# Mutating an antibody Fv against DNA topoisomerase IV

The target is DNA topoisomerase IV from Flavobacteriaceae, possibly just one domain: MSFKEGHFKTYLGERKDSSNLYRTKDLQIEYYRNQTDTFHIHWISNFEYELLKVNPKSKLDSIPFKVRITAIKNNYYKFRGAYQGSDFIQTGTTHIIQE

The starting antibody Fv is: VH: EVQLQQSGPELVKPGASVKMSCKASGYTFTLFEMHWVKQKPGQGLEWIGYIDPADGYIKYNEKFKGKATLTSDKSSSTAYMELSSLTSEDSAVYYCARGLSFAYWGQGTLVTVSA VL: DIVMTQSPATLSVTPGDRVSLSCRASQSIYILLHWYRQKSHESPRLLIKYSTKLHSGIPSRFSGSGSGSDFTLSINSVEPEDVGVYYCQNVNYLSWTFGSGTKLEIK

Predicted complex (target, then binder):
Amino acid sequence: MSFKEGHFKTYLGERKDSSNLYRTKDLQIEYYRNQTDTFHIHWISNFEYELLKVNPKSKLDSIPFKVRITAIKNNYYKFRGAYQGSDFIQTGTTHIIQE
Amino acid sequence: EVQLQQSGPELVKPGASVKMSCKASGYTFTLFEMHWVKQKPGQGLEWIGYIDPADGYIKYNEKFKGKATLTSDKSSSTAYMELSSLTSEDSAVYYCARGLSFAYWGQGTLVTVSA
Amino acid sequence: DIVMTQSPATLSVTPGDRVSLSCRASQSIYILLHWYRQKSHESPRLLIKYSTKLHSGIPSRFSGSGSGSDFTLSINSVEPEDVGVYYCQNVNYLSWTFGSGTKLEIK
């Protein structure tokens, strides 16, 4: 199984709720409650990728969000992410979901 | 094999309520939202709402707020929809469908509202 | 809410024809659109996800295209079992709106 395409759930920080992700070769579509966001996804390596919102609504949306995978397990990975130039670091986990 | 088994047809009077079920099997119930869709005879599909069994979050189509009530029971892997204050406009087939892809649908529950 | 407009309402074809079914969204939904076929007395069947992705088990004669507000479902060579009503669906969480459907008939 691959982390580059398919259906995933992402948990941010220590939160107990999750977002649903649908990931293709070049897109990541995210669903959280009544929000849908679509990103271009660009893999820099097997452990690093960038997200850039397809339809930005703010200046922050126009800045790439860089994600580094910090640990990989059988069906999930841990990550650290940040907008380019930002001090804020978002951590979380992303889990493979079998449809 | 993923299956969604819906409860049988209902013949009900105007003003009453009806509660129907959608029993899921073949997958982890809490990993997927359950959506409900209405189809009047000979007509198109109308989205009602969904429930996320993991945390109980519910989103309704505004048109169905006050008409439909969605619940679920994790222990039986069953989603429920209750329709209240029934009128002839509520006569339809009601489907459950597993989100996000809607690849799996129940067989539908026919509700007939008749005086 | 997003209105999904399908055309034509009914399409009569001969087996082997190449056909195209149209779906227009009242505002941009990028690629957030699914296609379904519903045969008489059956539940809808998912054909295409996210405008272009063929669902597992669906024949390769089906394909989807489009982004933004204009979408097309194509059937390369219609077969008799393709009779039914075809629905597009907005899958944006703002609404989960279906189109009115296109009925495909065999002459």

Residues labelled heavy or light are the antibody's, numbered sequentially along each chain; all others are the target's. The site spans strands and adjoining loops. The heavy chain meets H7, K9, N20, R33, I97 and E99, the light chain covers Y22, L27, I29, N34 to T36, T38 and V54, and both reach Y31.

Every structure and outcome here is computed, and no binding has been measured. Each trial is compared with the baseline, the best design so far.

## Trial 1: light Y30L

Light Y30, in CDR-L1, rests against L27, T38 and V54. Leucine is predicted to be tolerated, leaving the baseline unchanged. It keeps T38 and V54 but loses L27, so an aromatic ring seems dispensable here.

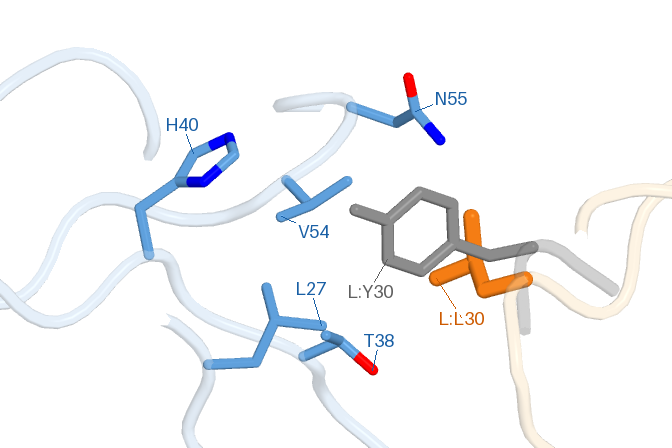
Light Y30L near target L27, T38 and V54, with the old side chain gray, the new one orange and target residues blue. Only one of the repeated predictions is pictured each time, with dashes for its possible hydrogen bonds; the text follows the consensus of the predictions, so the two can differ.

## Trial 2: light Y50S

Light Y50, in CDR-L2, lies against Y22 and I29 and hydrogen-bonds to Y31. The change is predicted to be severely damaging, and no reliable pose emerges. Serine retains a hydroxyl but probably cannot reach Y31 or replace the ring's packing.

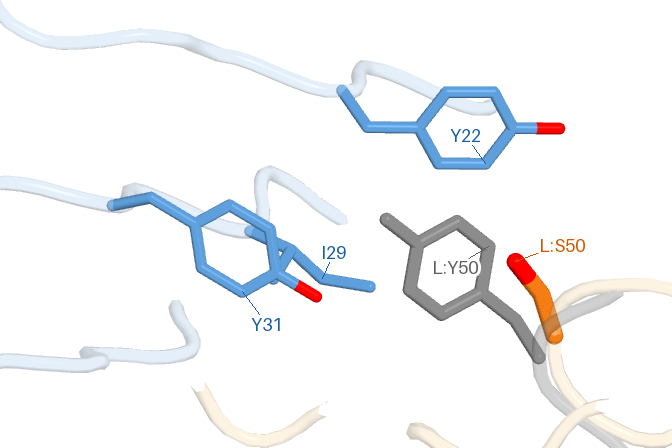
Light Y50S, overlaid on the baseline pose, with target Y22, I29 and Y31.

## Trial 3: heavy Y57G/S101N

Heavy Y57, in CDR-H2, leans on R33, while heavy S101, in CDR-H3, hydrogen-bonds to E99. Together the mutations are predicted to be highly damaging. The binding pose becomes uncertain, and either change could be responsible.

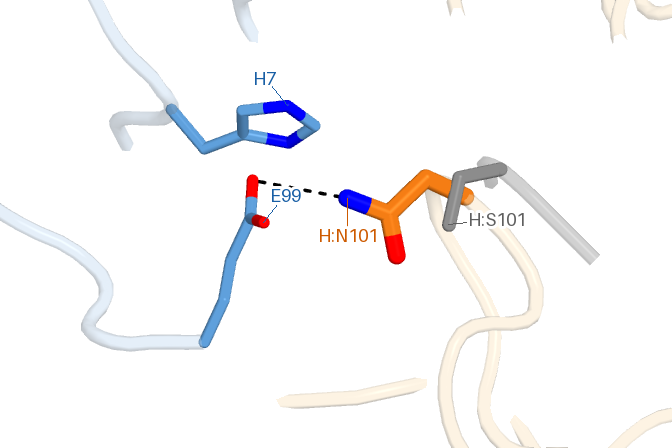
Heavy S101N with target H7 and E99.

## Trial 4: heavy Y57A

Here only heavy Y57, the partner of R33, changes. Alanine is predicted to be severely damaging, with no dependable pose. An aromatic face suits arginine's flat, charged end, and a methyl group presumably cannot substitute.

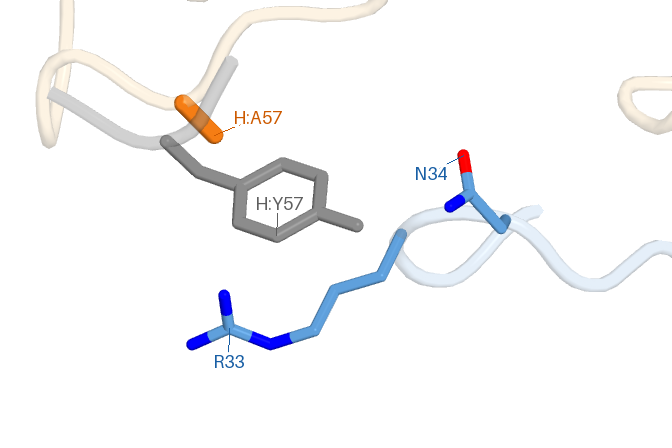
Heavy Y57A with target R33 and N34.

## Trial 5: heavy R98H

Heavy R98, at the base of CDR-H3, only grazes E99. Replacing it is predicted to be very damaging, leaving the antibody's placement unresolved. So faint a contact hardly explains this; arginine may provide long-range attraction or support the loop.

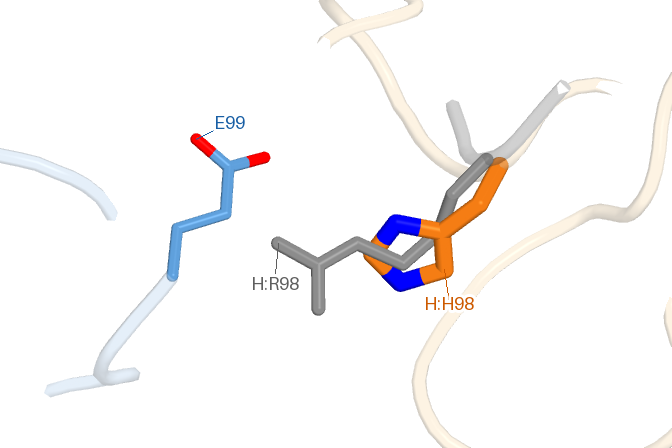
Heavy R98H with target E99.

## Trial 6: heavy Y57G, light L32N

Heavy Y57 contacts R33, and light L32, in CDR-L1, contacts I29. This pair is predicted to be strongly damaging and yields no trustworthy pose. Given trial 4, losing the ring could suffice, so little follows about the asparagine.

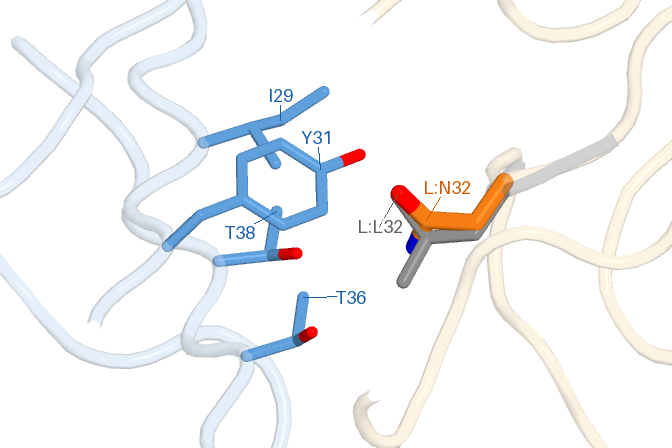
Light L32N, overlaid on the baseline pose, with target I29, Y31, T36 and T38.

## Trial 7: light L94I

Light L94, in CDR-L3, just brushes N34. Its isomer is predicted to be tolerated, with no real change, and the baseline stays. Isoleucine makes no consistent target contact, suggesting that the original touch contributes little.

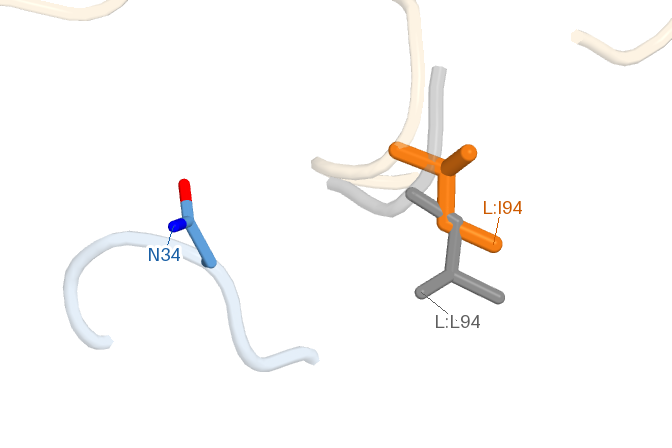
Light L94I with target N34.

## Trial 8: heavy Y57G, light Y50L

Heavy Y57 meets R33, while light Y50 engages Y22, I29 and Y31. Exchanging both is predicted to be severely damaging, and the complex cannot be placed reliably. Leucine lacks tyrosine's hydroxyl, but the accompanying glycine obscures its effect.

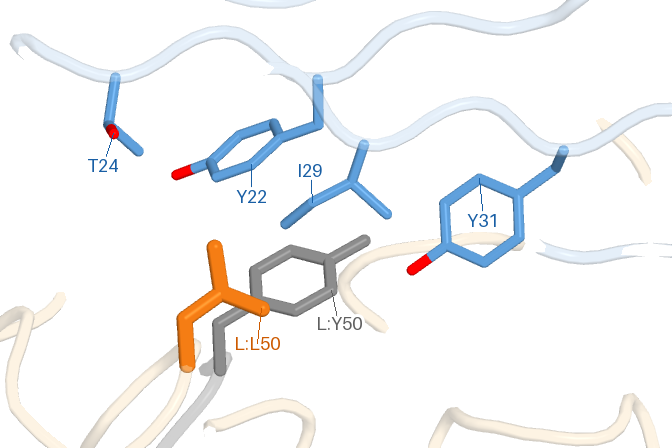
Light Y50L with target Y22, I29 and Y31.

## Trial 9: heavy F32Y, light I31L

Heavy F32, in CDR-H1, touches H7, I97 and E99; light I31, in CDR-L1, touches L27. The combination is predicted to be damaging. The tyrosine keeps I97 and hydrogen-bonds to the Q98 backbone but loses H7 and E99, while the leucine adds I29. Heavy L100 also loses H7. Poorer packing around H7 may outweigh the gains, though neither mutation is isolated.

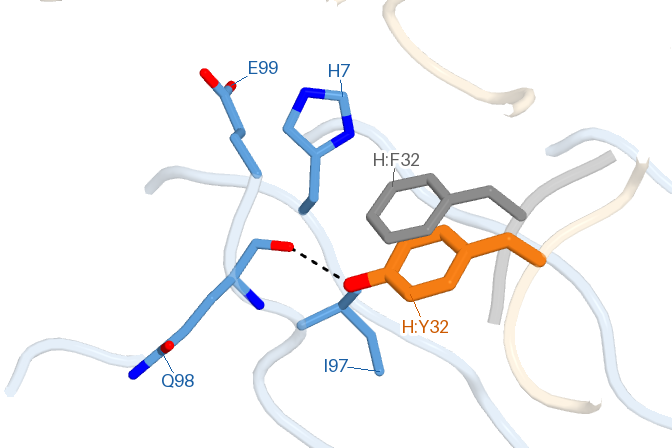
Heavy F32Y with target H7, I97, Q98 and E99.

## Trial 10: heavy L100I

Heavy L100, in CDR-H3, nestles among H7, N20 and Y31. Isoleucine is predicted to be advantageous and enters the baseline. Its partners are the same, but heavy E33 gains a salt bridge to K9 and a hydrogen bond to N20, and heavy R98 forms a salt bridge to E99. Heavy L31 stops packing against K9. Branching nearer the backbone may settle the loop so that neighbouring charges pair better.

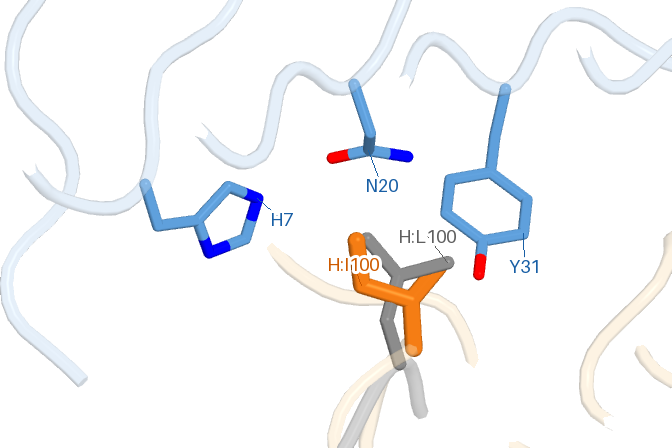
Heavy L100I with target H7, N20 and Y31.

## Trial 11: heavy K59T, light Y30W

Heavy K59, in CDR-H2, skims N34, and light Y30 contacts L27, T38 and V54. These mutations are predicted to be very damaging. Threonine sits against N34, but tryptophan retains only V54. Light I31 loses L27, and the salt bridges to K9 and E99 disappear. The larger ring may shift the whole antibody, although the threonine could also contribute.

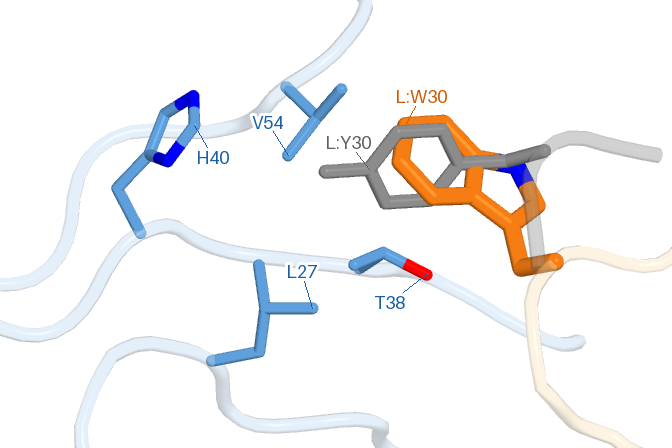
Light Y30W with target L27, T38 and V54.

## Trial 12: light V91S

Light V91, in CDR-L3, hydrogen-bonds to Y31 through its backbone. Serine is predicted to be highly damaging, giving no credible pose. It has the same backbone, so that contact offers no explanation; valine perhaps holds the loop in shape.

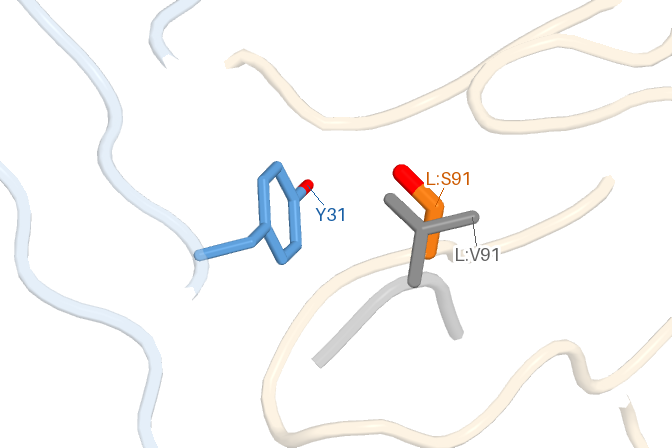
Light V91S with target Y31.

## Trial 13: heavy R98N

Heavy R98 now forms a salt bridge with E99. The mutation is predicted to be severely damaging, and the pose is again uncertain. Like histidine, asparagine is shorter and lacks a dependable positive charge, suggesting that reach and charge matter here.

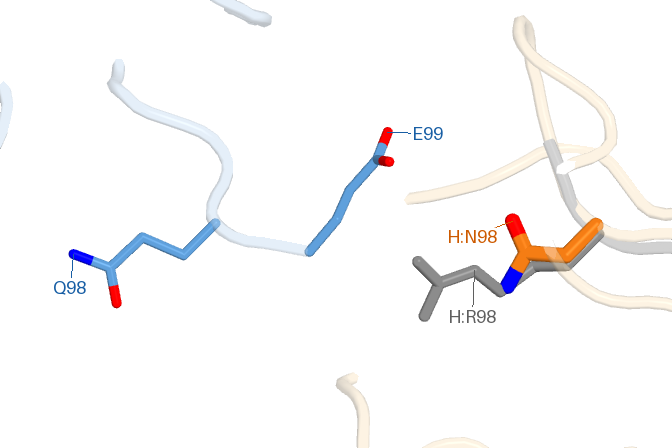
Heavy R98N with target Q98 and E99.

## Trial 14: heavy F32R

Heavy F32 sits against H7, I97 and E99. Arginine is predicted to be strongly damaging, with no reliable complex. Although E99 offers an opposite charge, the spot beside H7 and I97 seems to prefer a nonpolar ring.

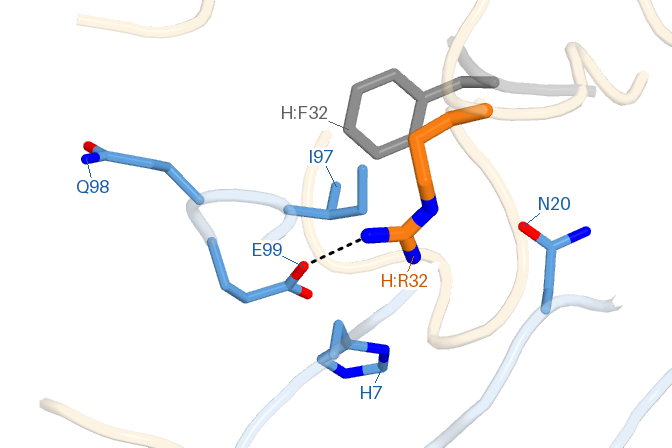
Heavy F32R with target H7, I97 and E99.

## Trial 15: light L32S

Light L32 presses against I29. Shortening it is predicted to be advantageous, so serine joins the baseline. It only grazes I29 and Y31, but light I31 now reaches I29 and light L94 settles against N34. Contacts from heavy L31 to I97, light Y30 to L27 and light Y93 to T36 are lost. The smaller residue may let its neighbours fit better, though this mixed exchange leaves the cause unclear.

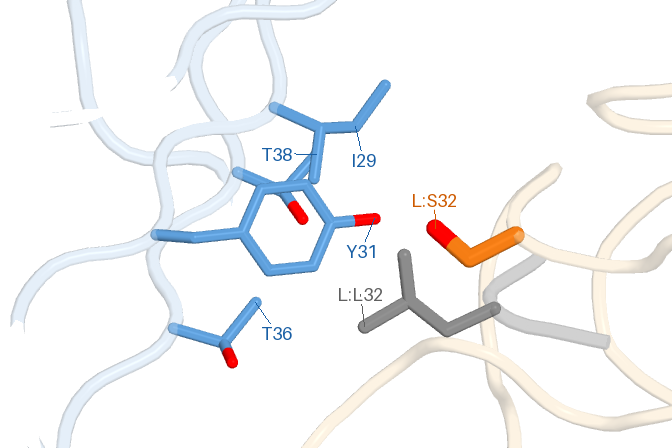
Light L32S with target I29 and Y31.

## Trial 16: heavy S101V

Heavy S101 hydrogen-bonds to E99. Valine here is predicted to be very damaging. It makes only marginal contact with E99, and the likely cost is replacing a hydroxyl donor with nonpolar bulk beside a carboxylate.

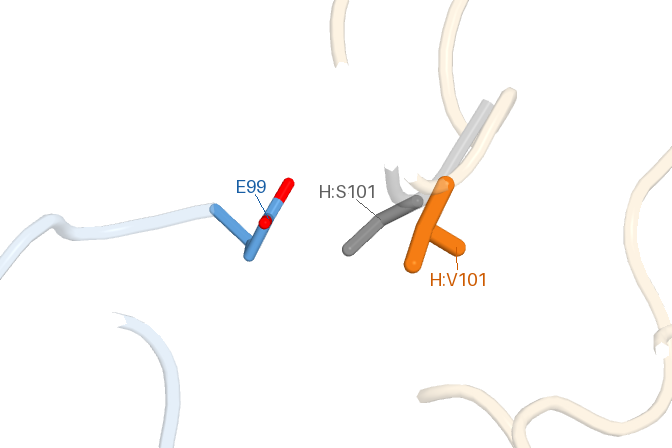
Heavy S101V with target E99.

## Trial 17: heavy Y57W, light I31F

Heavy Y57 rests on R33, and light I31 on L27 and I29. The pair is predicted to be advantageous and is carried forward. Tryptophan covers R33 and N34, while phenylalanine spreads across T24, L27, Q28, I29 and T38. Light N92 gains contact with I29, and both it and the light Y93 backbone hydrogen-bond to T36. Heavy Y50 loses its hydrogen bond to the R33 backbone. Broader aromatic coverage probably helps, but neither mutation can be credited alone.

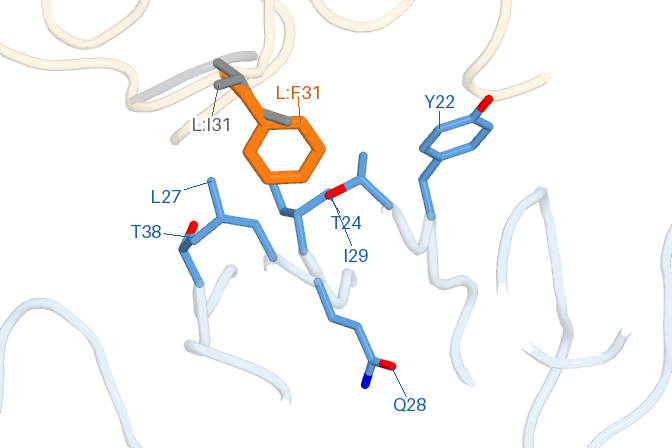
Light I31F with target T24, L27, Q28, I29 and T38.

## Trial 18: heavy L31E

Heavy L31, in CDR-H1, hydrogen-bonds to K9 through its backbone. Glutamate is predicted to be tolerated, with no clear gain, and is not kept. It preserves that bond and touches I97 but forms no salt bridge to K9, suggesting that this side chain matters little.

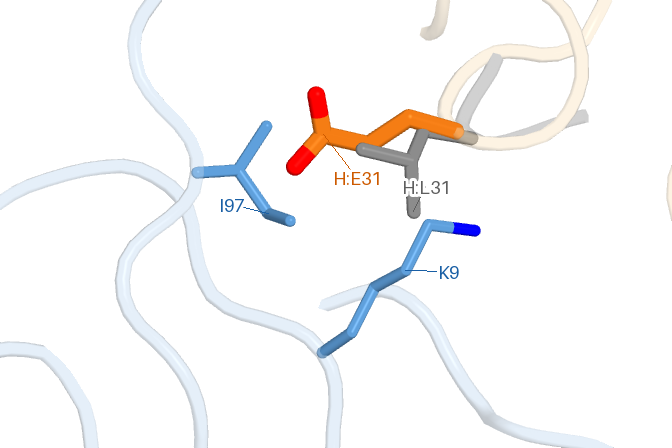
Heavy L31E with target K9 and I97.

## The final design

The best design carries heavy Y57W/L100I and light I31F/L32S. It has a confidently modelled interface and is predicted to be far better than the start.

Its sequence is: VH: EVQLQQSGPELVKPGASVKMSCKASGYTFTLFEMHWVKQKPGQGLEWIGYIDPADGWIKYNEKFKGKATLTSDKSSSTAYMELSSLTSEDSAVYYCARGISFAYWGQGTLVTVSA VL: DIVMTQSPATLSVTPGDRVSLSCRASQSIYFSLHWYRQKSHESPRLLIKYSTKLHSGIPSRFSGSGSGSDFTLSINSVEPEDVGVYYCQNVNYLSWTFGSGTKLEIK

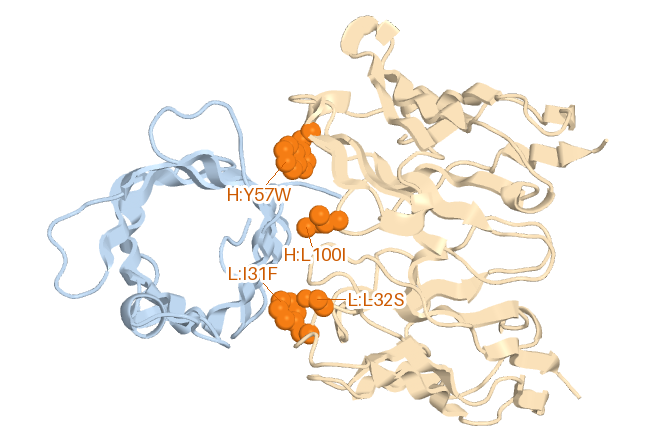
The final complex, with the target pale blue, the antibody pale orange and side chains that differ from the start as orange spheres.

## What this target wants

The predictions favor aromatic residues at the main packing sites: heavy W57 against R33, heavy F32 against H7 and I97, and light Y50 against Y22, I29 and Y31. Light F31 covers the strand around L27 and I29, though its benefit is seen only together with heavy W57. Isoleucine is preferred to leucine at heavy 100, and serine to leucine at light 32.

They also favor matched polar partners: heavy R98 and S101 for E99. Heavy E33 pairs with K9 and heavy D55 with R33, although neither is mutated here, and heavy D55 also sits near the like-charged D17.

Light 30, light 94 and heavy 31 accept some variation. The predictions argue against small residues at heavy 57 or light 50, arginine at heavy 32, shorter replacements for heavy R98, valine at heavy 101 and serine at light 91.